The target was Leucine-rich repeat-containing protein 51 from Phlebobranchia, possibly a single domain of it.

Target sequence: MSDFTKATPRQGVHSYVTIPVTLPSIEPASSTTPSGEKEQVADDDTKTKHVKYSSKAIRFSNNSISSFDGFATTLHAILQSTETLEWLDLSFNDLTKISEAILELSNLKVLYLHANVIDDMKQVDKLAGLPNLKTLTLHGNIIDGAKGYRQYVVTEIPQLQYFDFSRITKADRDKAVTWRQLKIIGPHKKKKKAEKKD

Starting nanobody (VHH), numbered sequentially along the chain: EVQLVESGGGLVQPGGSLRLSCVGSGRTLNDASVGWYRQAPGQEPEFLARILTSGKTLYADSVKGRFTISRDLAKSTVYLQMDYLKPEDTAVYYCNAQFKKAREMAWGQGTQVTVSS

Co-folded model of the target and the binder:
């Protein structure tokens, strides 16, 4: 079996929040099964009822989302406060970029971005600004076939504990340090500078 | 449970061509985003190409212009046409399928491509 076949999706499902069918700046969402607390206040015929959720988890997977346009607006319309959000699933969409708009989610602990089409490793740099981020997935994006994929992520997001459903170990951290040093030195410099003696 | 099977690998001289096929058992690939990767001995896996459910195609710069990914909906098969093959294309080639509604991924077992004079 190749190393690719060893990836294991996370088990367990977080509570869902009902997402409006039409988002102002996001590609049309498919039908999603709503989950979460909901309360409506009836008004006269000319006014729209507005319901906001207090959920700590939102699932946007399989919604054909191709950009973060309208992300902040949508969250503000759905959630009483974005500070309560701890879990966000954006997997199985068509995202090519990660937006700085995600940084307002200051308490976000889990972010799933797997099975999108992110093709620029530098997009990952933006996630370093999420101070509480413990779990991240990016497998199934174009960048997962780039040289140094795991080492880059481990380097750029030091607060992570799990990456692609695999615990980040001390060995992972040590390899990332070595990998970064080799990248800085450049491709033409060969060094046998390991202080390792047999 | 979906099993992917790659085929079409083999030995070819530099400048030659091969067409790889990926088929799924138990579930059609027509509703999947399907990609091709390769891994040479001692190297990290490398992304090559992907065809989305919409039909849009994406290519790594290293193979753009030489490799073409395509889909035959009637046969539920995804192809990777590889032209102008070079010795550095020698690797095991894997297909990957992403089933959005089921939120599942699957990998094939791989097919060997060897480019040697």
């Amino acid at each position: 079996m190749s190393d690719f076949t060893k990836a294991t999706p996370r088990q367990g499902v977080h509570s869902y929040v009902t997402i409006p069918v039409t988002l102002p700046s996001i590609e049309p969402a498919s039908s999603t099964t709503p989950s979460g607390e909901k309360e409506q206040v009836a008004d006269d015929d000319t006014k729209t009822k507005h319901v906001k959720y207090s959920s700590k988890a939102i699932r946007f997977s399989n919604n054909s989302i191709s950009s973060f346009d309208g992300f902040a607006t949508t969250l503000h319309a759905i959630l009483q406060s974005t500070e309560t959000l701890e879990w966000l699933d954006l997997s199985f969409n068509d995202l090519t970029k990660i937006s700085e708009a995600i940084l307002e989610l200051s308490n976000l602990k889990v972010l799933y971005l797997h099975a999108n089409v992110i093709d620029d490793m530098k997009q990952v740099d933006k996630l370093a600004g999420l101070p509480n981020l413990k779990t991240l997935t990016l497998h199934g994006n174009i960048i997962d076939g780039a040289k140094g994929y795991r080492q880059y992520v481990v380097t750029e997001i030091p607060q992570l504990q799990y990456f692609d459903f695999s615990r980040i170990t001390k060995a992972d951290r040590d390899k990332a340090v070595t990998w970064r040093q080799l990248k800085i030195i450049g491709p033409h410099k060969k060094k046998k500078k390991a202080e390792k003696k047999d | 449970e979906v099993q992917l099977v790659e085929s079409g690998g083999g030995l070819v001289q530099p400048g030659g061509s091969l067409r790889l096929s990926c088929v799924g058992s138990g579930r059609t690939l027509n509703d999947a985003s399907v990609g091709w990767y390769r891994q040479a001995p001692g190297q990290e896996p490398e992304f090559l190409a992907r065809i989305l459910t919409s039909g849009k195609t994406l290519y790594a710069d290293s193979v753009k212009g030489r490799f073409t990914i395509s889909r035959d909906l009637a046969k539920s098969t995804v192809y990777l046409q590889m032209d102008y093959l070079k010795p550095e294309d020698t690797a095991v080639y894997y297909c990957n399928a992403q089933f959005k509604k089921a939120r599942e991924m699957a990998w094939g077992q791989g097919t060997q491509v060897t480019v040697s004079s």

Nothing was tested in an assay, and every structure and every effect on binding was predicted by a model.

The first trial, K100G/M105E, greatly reduced predicted binding relative to the starting design. Both positions lay in the binder's CDR3. Lys100 had formed a salt bridge with target Asp94 and rested against Asn62 and Phe92, while Met105 had covered target Ala115, His139 and Gly140. The variant could not be placed reliably on the target. It had lost one side chain and gained a charge at a largely nonpolar contact, and either could have been responsible.

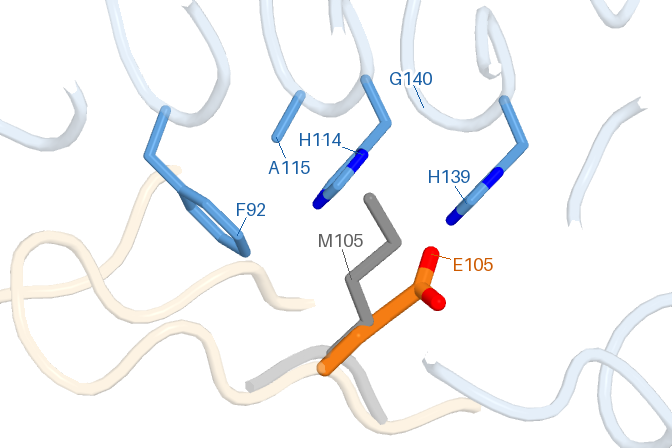
M105E overlaid on the earlier pose near target Phe92, Ala115, His139 and Gly140, with the old side chain gray, the new one orange and target residues blue. Each close-up shows one of several predicted models, with close polar atoms joined by dashes; the text goes by what most predictions agree on, which may be fewer bonds.

K100A, tried alone, was also computed to be highly unfavorable, and gave no dependable binding pose. Alanine could neither pair with target Asp94 nor reach as far along Asn62 and Phe92. Lysine probably suited this site because it offered both a hydrocarbon stem for the aromatic ring and a positive tip for the carboxylate.

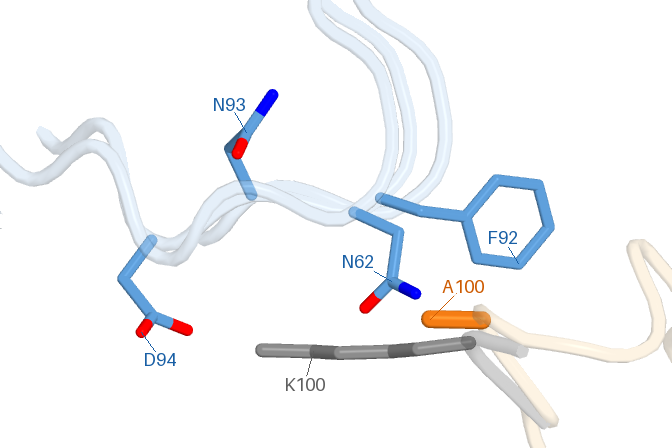
K100A overlaid on the earlier pose, with target Asn62, Phe92, Asn93 and Asp94.

With F99Y, the nanobody was expected to be a weaker binder. Phe99 in CDR3 had only grazed target Phe92, and tyrosine did the same. The contacts did not explain why an added hydroxyl should cost anything.

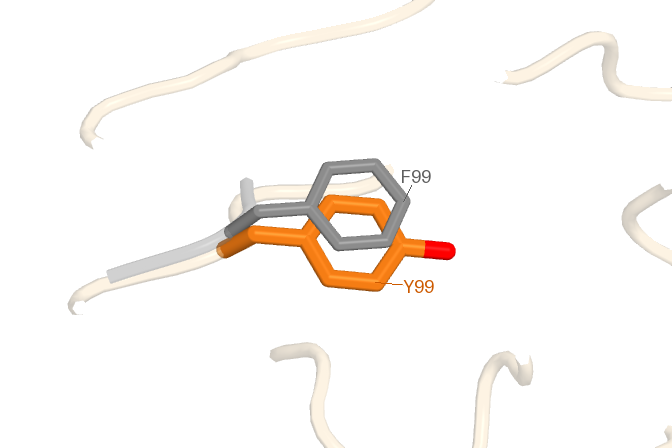
F99Y, with no target residue near enough to be drawn.

The fourth trial took M105E by itself, and predicted binding fell sharply. Methionine's contacts with target Ala115, His139 and Gly140 gave way to a complex too uncertain to interpret. Burying a carboxylate means stripping away its water, and this patch probably offered little in return. The replacement was therefore damaging even with binder Lys100 intact.

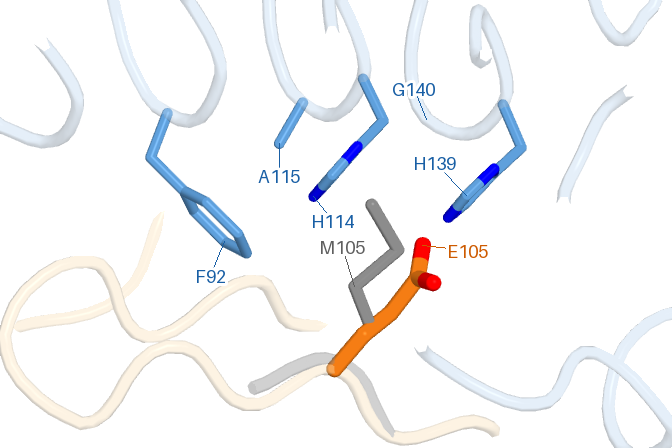
M105E overlaid on the earlier pose, with target Phe92, His114, Ala115, His139 and Gly140.

Q98L was computed to be strongly unfavorable. The binder's Gln98, at the base of CDR3, had lain against target Ala115 and made a hydrogen bond to the backbone of Gly140. Leucine has a similar bulk but no side-chain group that can form such a bond, and the variant had no well-defined position on the target. The glutamine amide seemed to matter more than any extra hydrophobic surface.

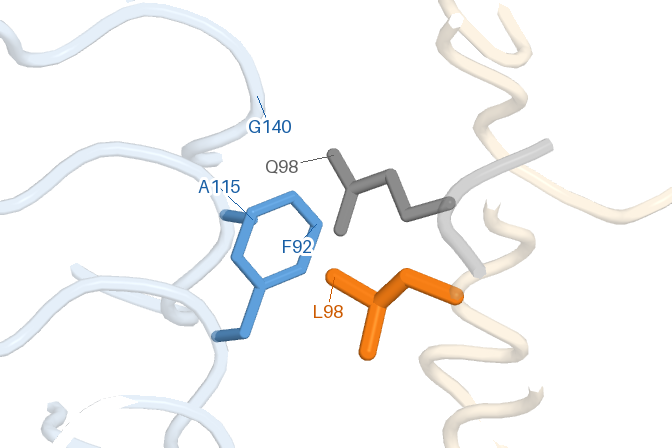
Q98L beside target Phe92, Ala115 and Gly140.

The K101R variant was expected to be a much weaker binder. Lys101 in CDR3 had made only glancing contact with target Asn62, and arginine kept its charge, yet the model no longer settled on a convincing complex. So small a contact did not account for so large a loss. The bulkier guanidinium group may have been hard to accommodate in the loop.

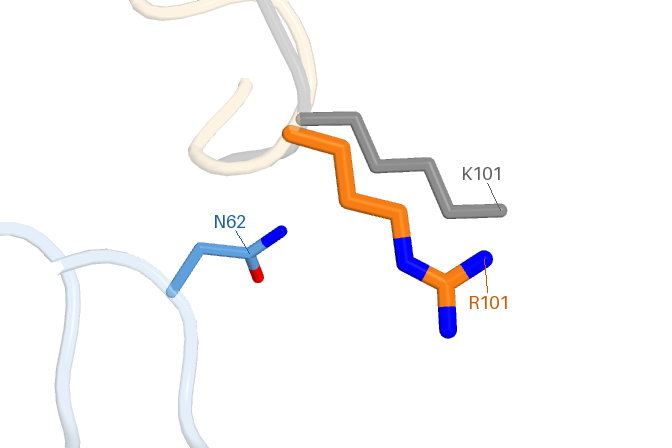
K101R overlaid on the earlier pose, next to target Asn62.

M105N reduced predicted binding by a wide margin. Asparagine is shorter and more polar than the methionine that had lain over target Ala115, His139 and Gly140, and no trustworthy pose emerged. Because this neutral side chain fared badly as glutamate had, the trouble at binder position 105 probably went beyond charge to the loss of hydrophobic character.

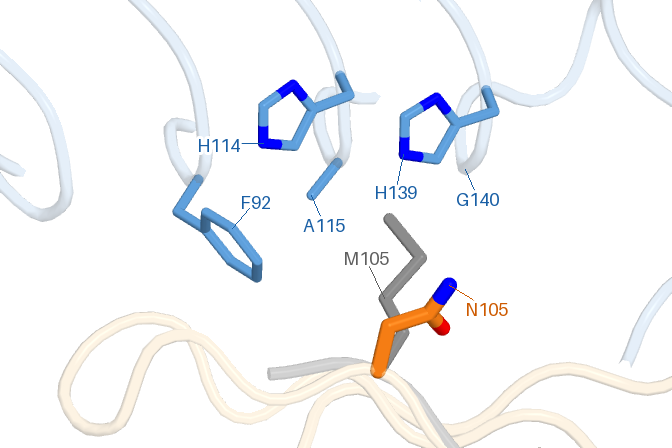
M105N overlaid on the earlier pose, with target Phe92, Ala115, His139 and Gly140.

In the eighth trial, K101A/M105I improved predicted binding, and the variant took over from the starting sequence as the working design. Ala101 brushed target Asn62 much as lysine had. Ile105 gave up methionine's contacts with target Ala115, His139 and Gly140 and leaned on Phe92 instead, while binder Arg103 picked up a contact with target Ser61. A branched hydrocarbon is a natural partner for an aromatic ring, which fitted the apparent need for a nonpolar residue at 105. Neither replacement was tried alone, however, so the gain belonged to the pair.

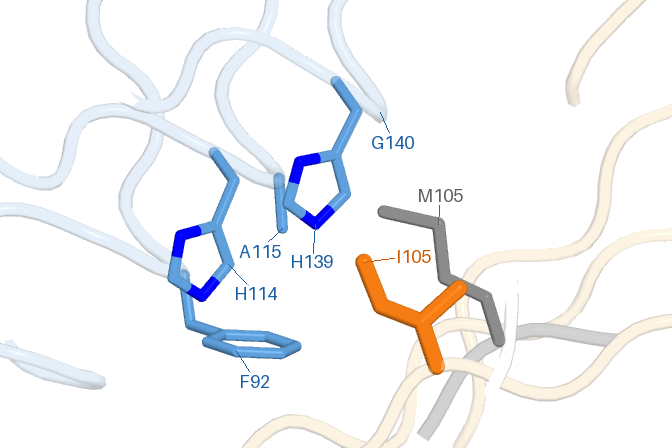
M105I among target Phe92, His114, Ala115, His139 and Gly140.

Adding A106S was computed to be favorable, and it was carried forward in the working design. Neither alanine nor serine at this CDR3 position stayed in contact with the target, and binder Arg103 lost its recent contact with target Ser61. The contacts thus gave no reason for the gain, although serine might have influenced the shape or solvation of the loop.

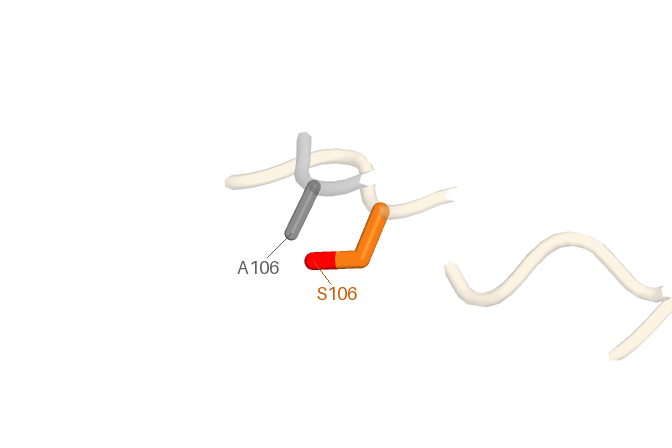
A106S, with no target residue close enough to be shown.

R50S/L58P, a pair of replacements in CDR2, left predicted binding far below that of the working design. Arg50 had made no lasting contact with the target, whereas Leu58 had rested on the hydrophobic side chains of target Val117 and Ile142. The variant could not be positioned with any certainty. Proline may have shortened the reach to that patch and distorted the binder's backbone, but its effect could not be separated from the loss of Arg50.

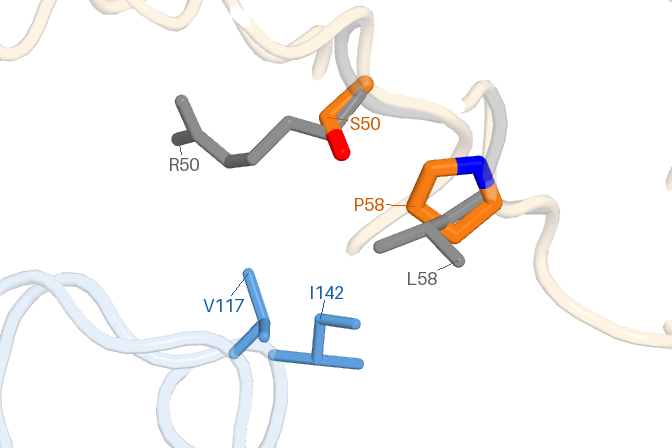
R50S/L58P overlaid on the earlier pose, with target Val117 and Ile142.

L58Y was expected to give a stronger binder, and it joined K101A, M105I and A106S in the working design. Tyrosine met the same target residues as leucine, Val117 in a loop and Ile142 in a helix. With no new partner involved, the likely explanation was that the broad aromatic ring covered this hydrophobic patch more fully.

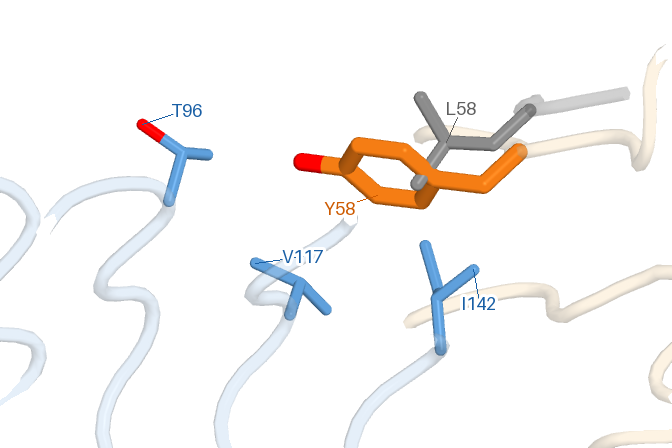
L58Y near target Thr96, Val117 and Ile142.

Predicted binding dropped steeply with F99M/E104Y. Both CDR3 positions lay at the fringe of target Phe92, touching it only lightly before and after. The nanobody shifted on the target, and binder Gln98 came to rest against Phe92. The new side chains may have reshaped the loop without forming any substantial contact of their own, though the loss could not be assigned to either one.

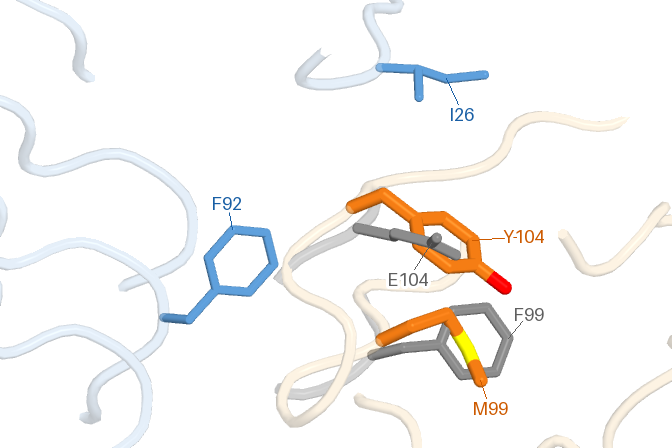
F99M/E104Y with target Ile26 and Phe92, the old binder overlaid on the new pose.

Q98L was tried again, this time in the working design, and was computed to be highly unfavorable. As before, glutamine had contacted target Ala115 and hydrogen-bonded to the Gly140 backbone, and leucine left the binding mode unresolved. The replacements adopted in the meantime did not compensate, which strengthened the inference that this hydrogen bond helped anchor CDR3.

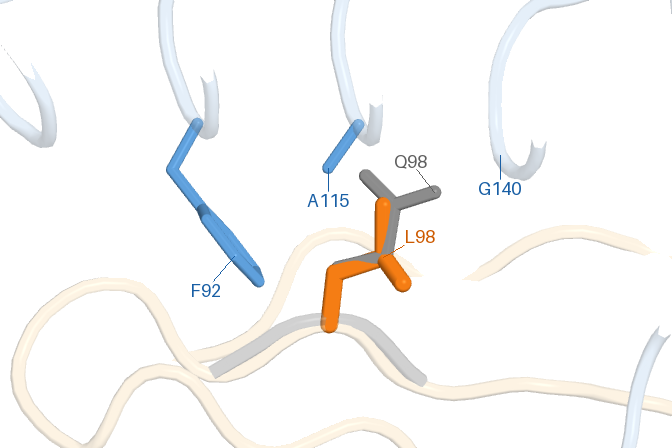
Q98L overlaid on the earlier pose, with target Phe92, Ala115 and Gly140.

R103N reduced predicted binding. The binder's Arg103, in CDR3, had lain against target Phe92 with its positive charge close to that of target Arg59. Asparagine removed this apparent repulsion and still touched Phe92, but the pose moved. Arginine's long side chain may have done more to seat the loop against the ring than the neighboring charge did to push it away.

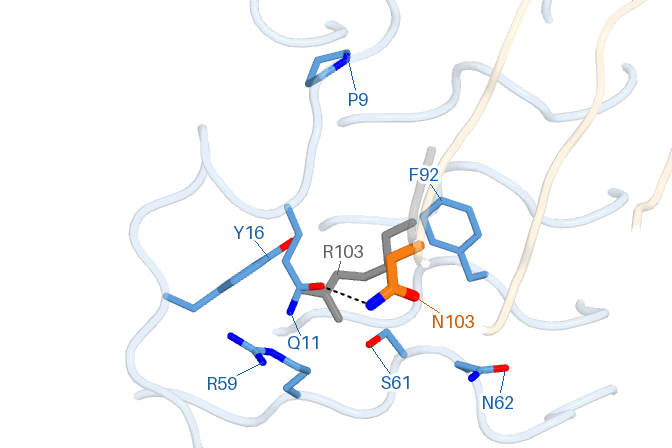
R103N with nearby target residues, including Arg59, Ser61, Asn62 and Phe92.

With I105E, the design was expected to be a far weaker binder. Isoleucine had supplied a nonpolar contact with target Phe92, and with glutamate there was no credible arrangement of the two proteins. Glutamate had now been unfavorable in place of both methionine and isoleucine, consistent with a site that excluded charge and preferred hydrophobic side chains.

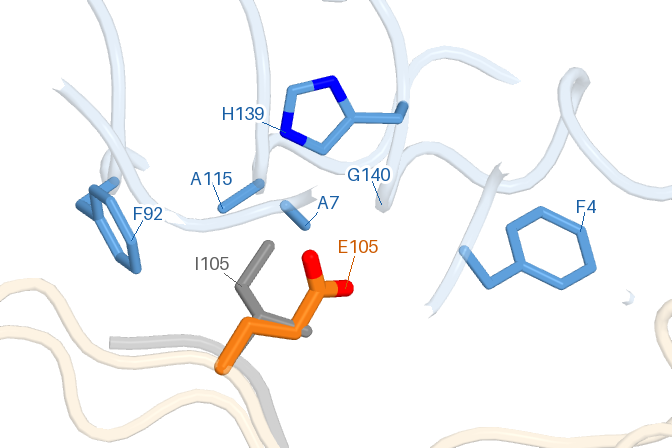
I105E overlaid on the earlier pose, with target Phe4, Phe92, Ala115, His139 and Gly140.

The best design overall carried L58Y/K101A/M105I/A106S. It was expected to be a much stronger binder than the starting nanobody, and its interface was predicted with confidence.

Final sequence: EVQLVESGGGLVQPGGSLRLSCVGSGRTLNDASVGWYRQAPGQEPEFLARILTSGKTYYADSVKGRFTISRDLAKSTVYLQMDYLKPEDTAVYYCNAQFKAAREISWGQGTQVTVSS

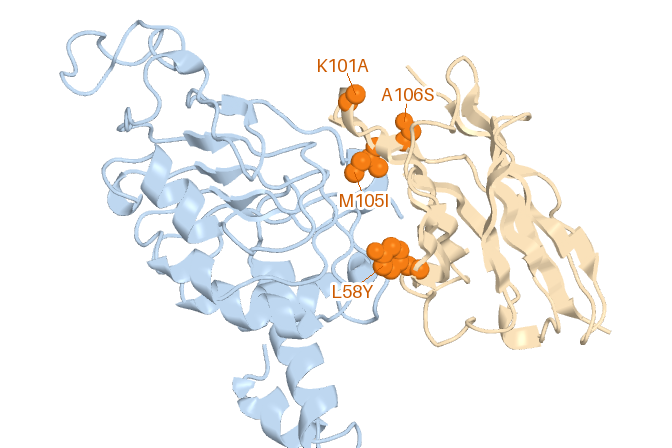
The whole final complex, with the target pale blue, the binder pale orange and the side chains that differ from the start as orange spheres.

The predictions favored a binder that combined specific polar bonds with hydrophobic cover. In CDR3, that meant Gln98 donating a hydrogen bond to the target's Gly140 backbone and Lys100 reaching past target Phe92 to Asp94. Around Phe92 they also favored a nonpolar residue at binder position 105, isoleucine in the best design, and arginine over asparagine at 103, despite the nearby target Arg59. In CDR2, aromatic Tyr58 was preferred over leucine against target Val117 and Ile142. Ser106 helped without a steady contact, and Ala101 was supported only in combination with Ile105.

The binder's framework carried the rest of the modeled interface, although no trial varied it. Tyr37 hydrogen-bonded to target Asp144 and Glu44 to the backbone of Gly148, while Phe47 lay against Ile142 and Gly145 and shared a backbone hydrogen bond with the latter. Binder Tyr37, Pro45 and Trp107 gathered around target Phe4, with Trp107 also touching Thr5.

The predictions argued most strongly against leucine at binder position 98, removal of the lysine at 100, arginine at 101, and glutamate or asparagine at 105. They also disfavored F99Y and the pairs R50S/L58P and F99M/E104Y, so even positions with little target contact could not be assumed free to change.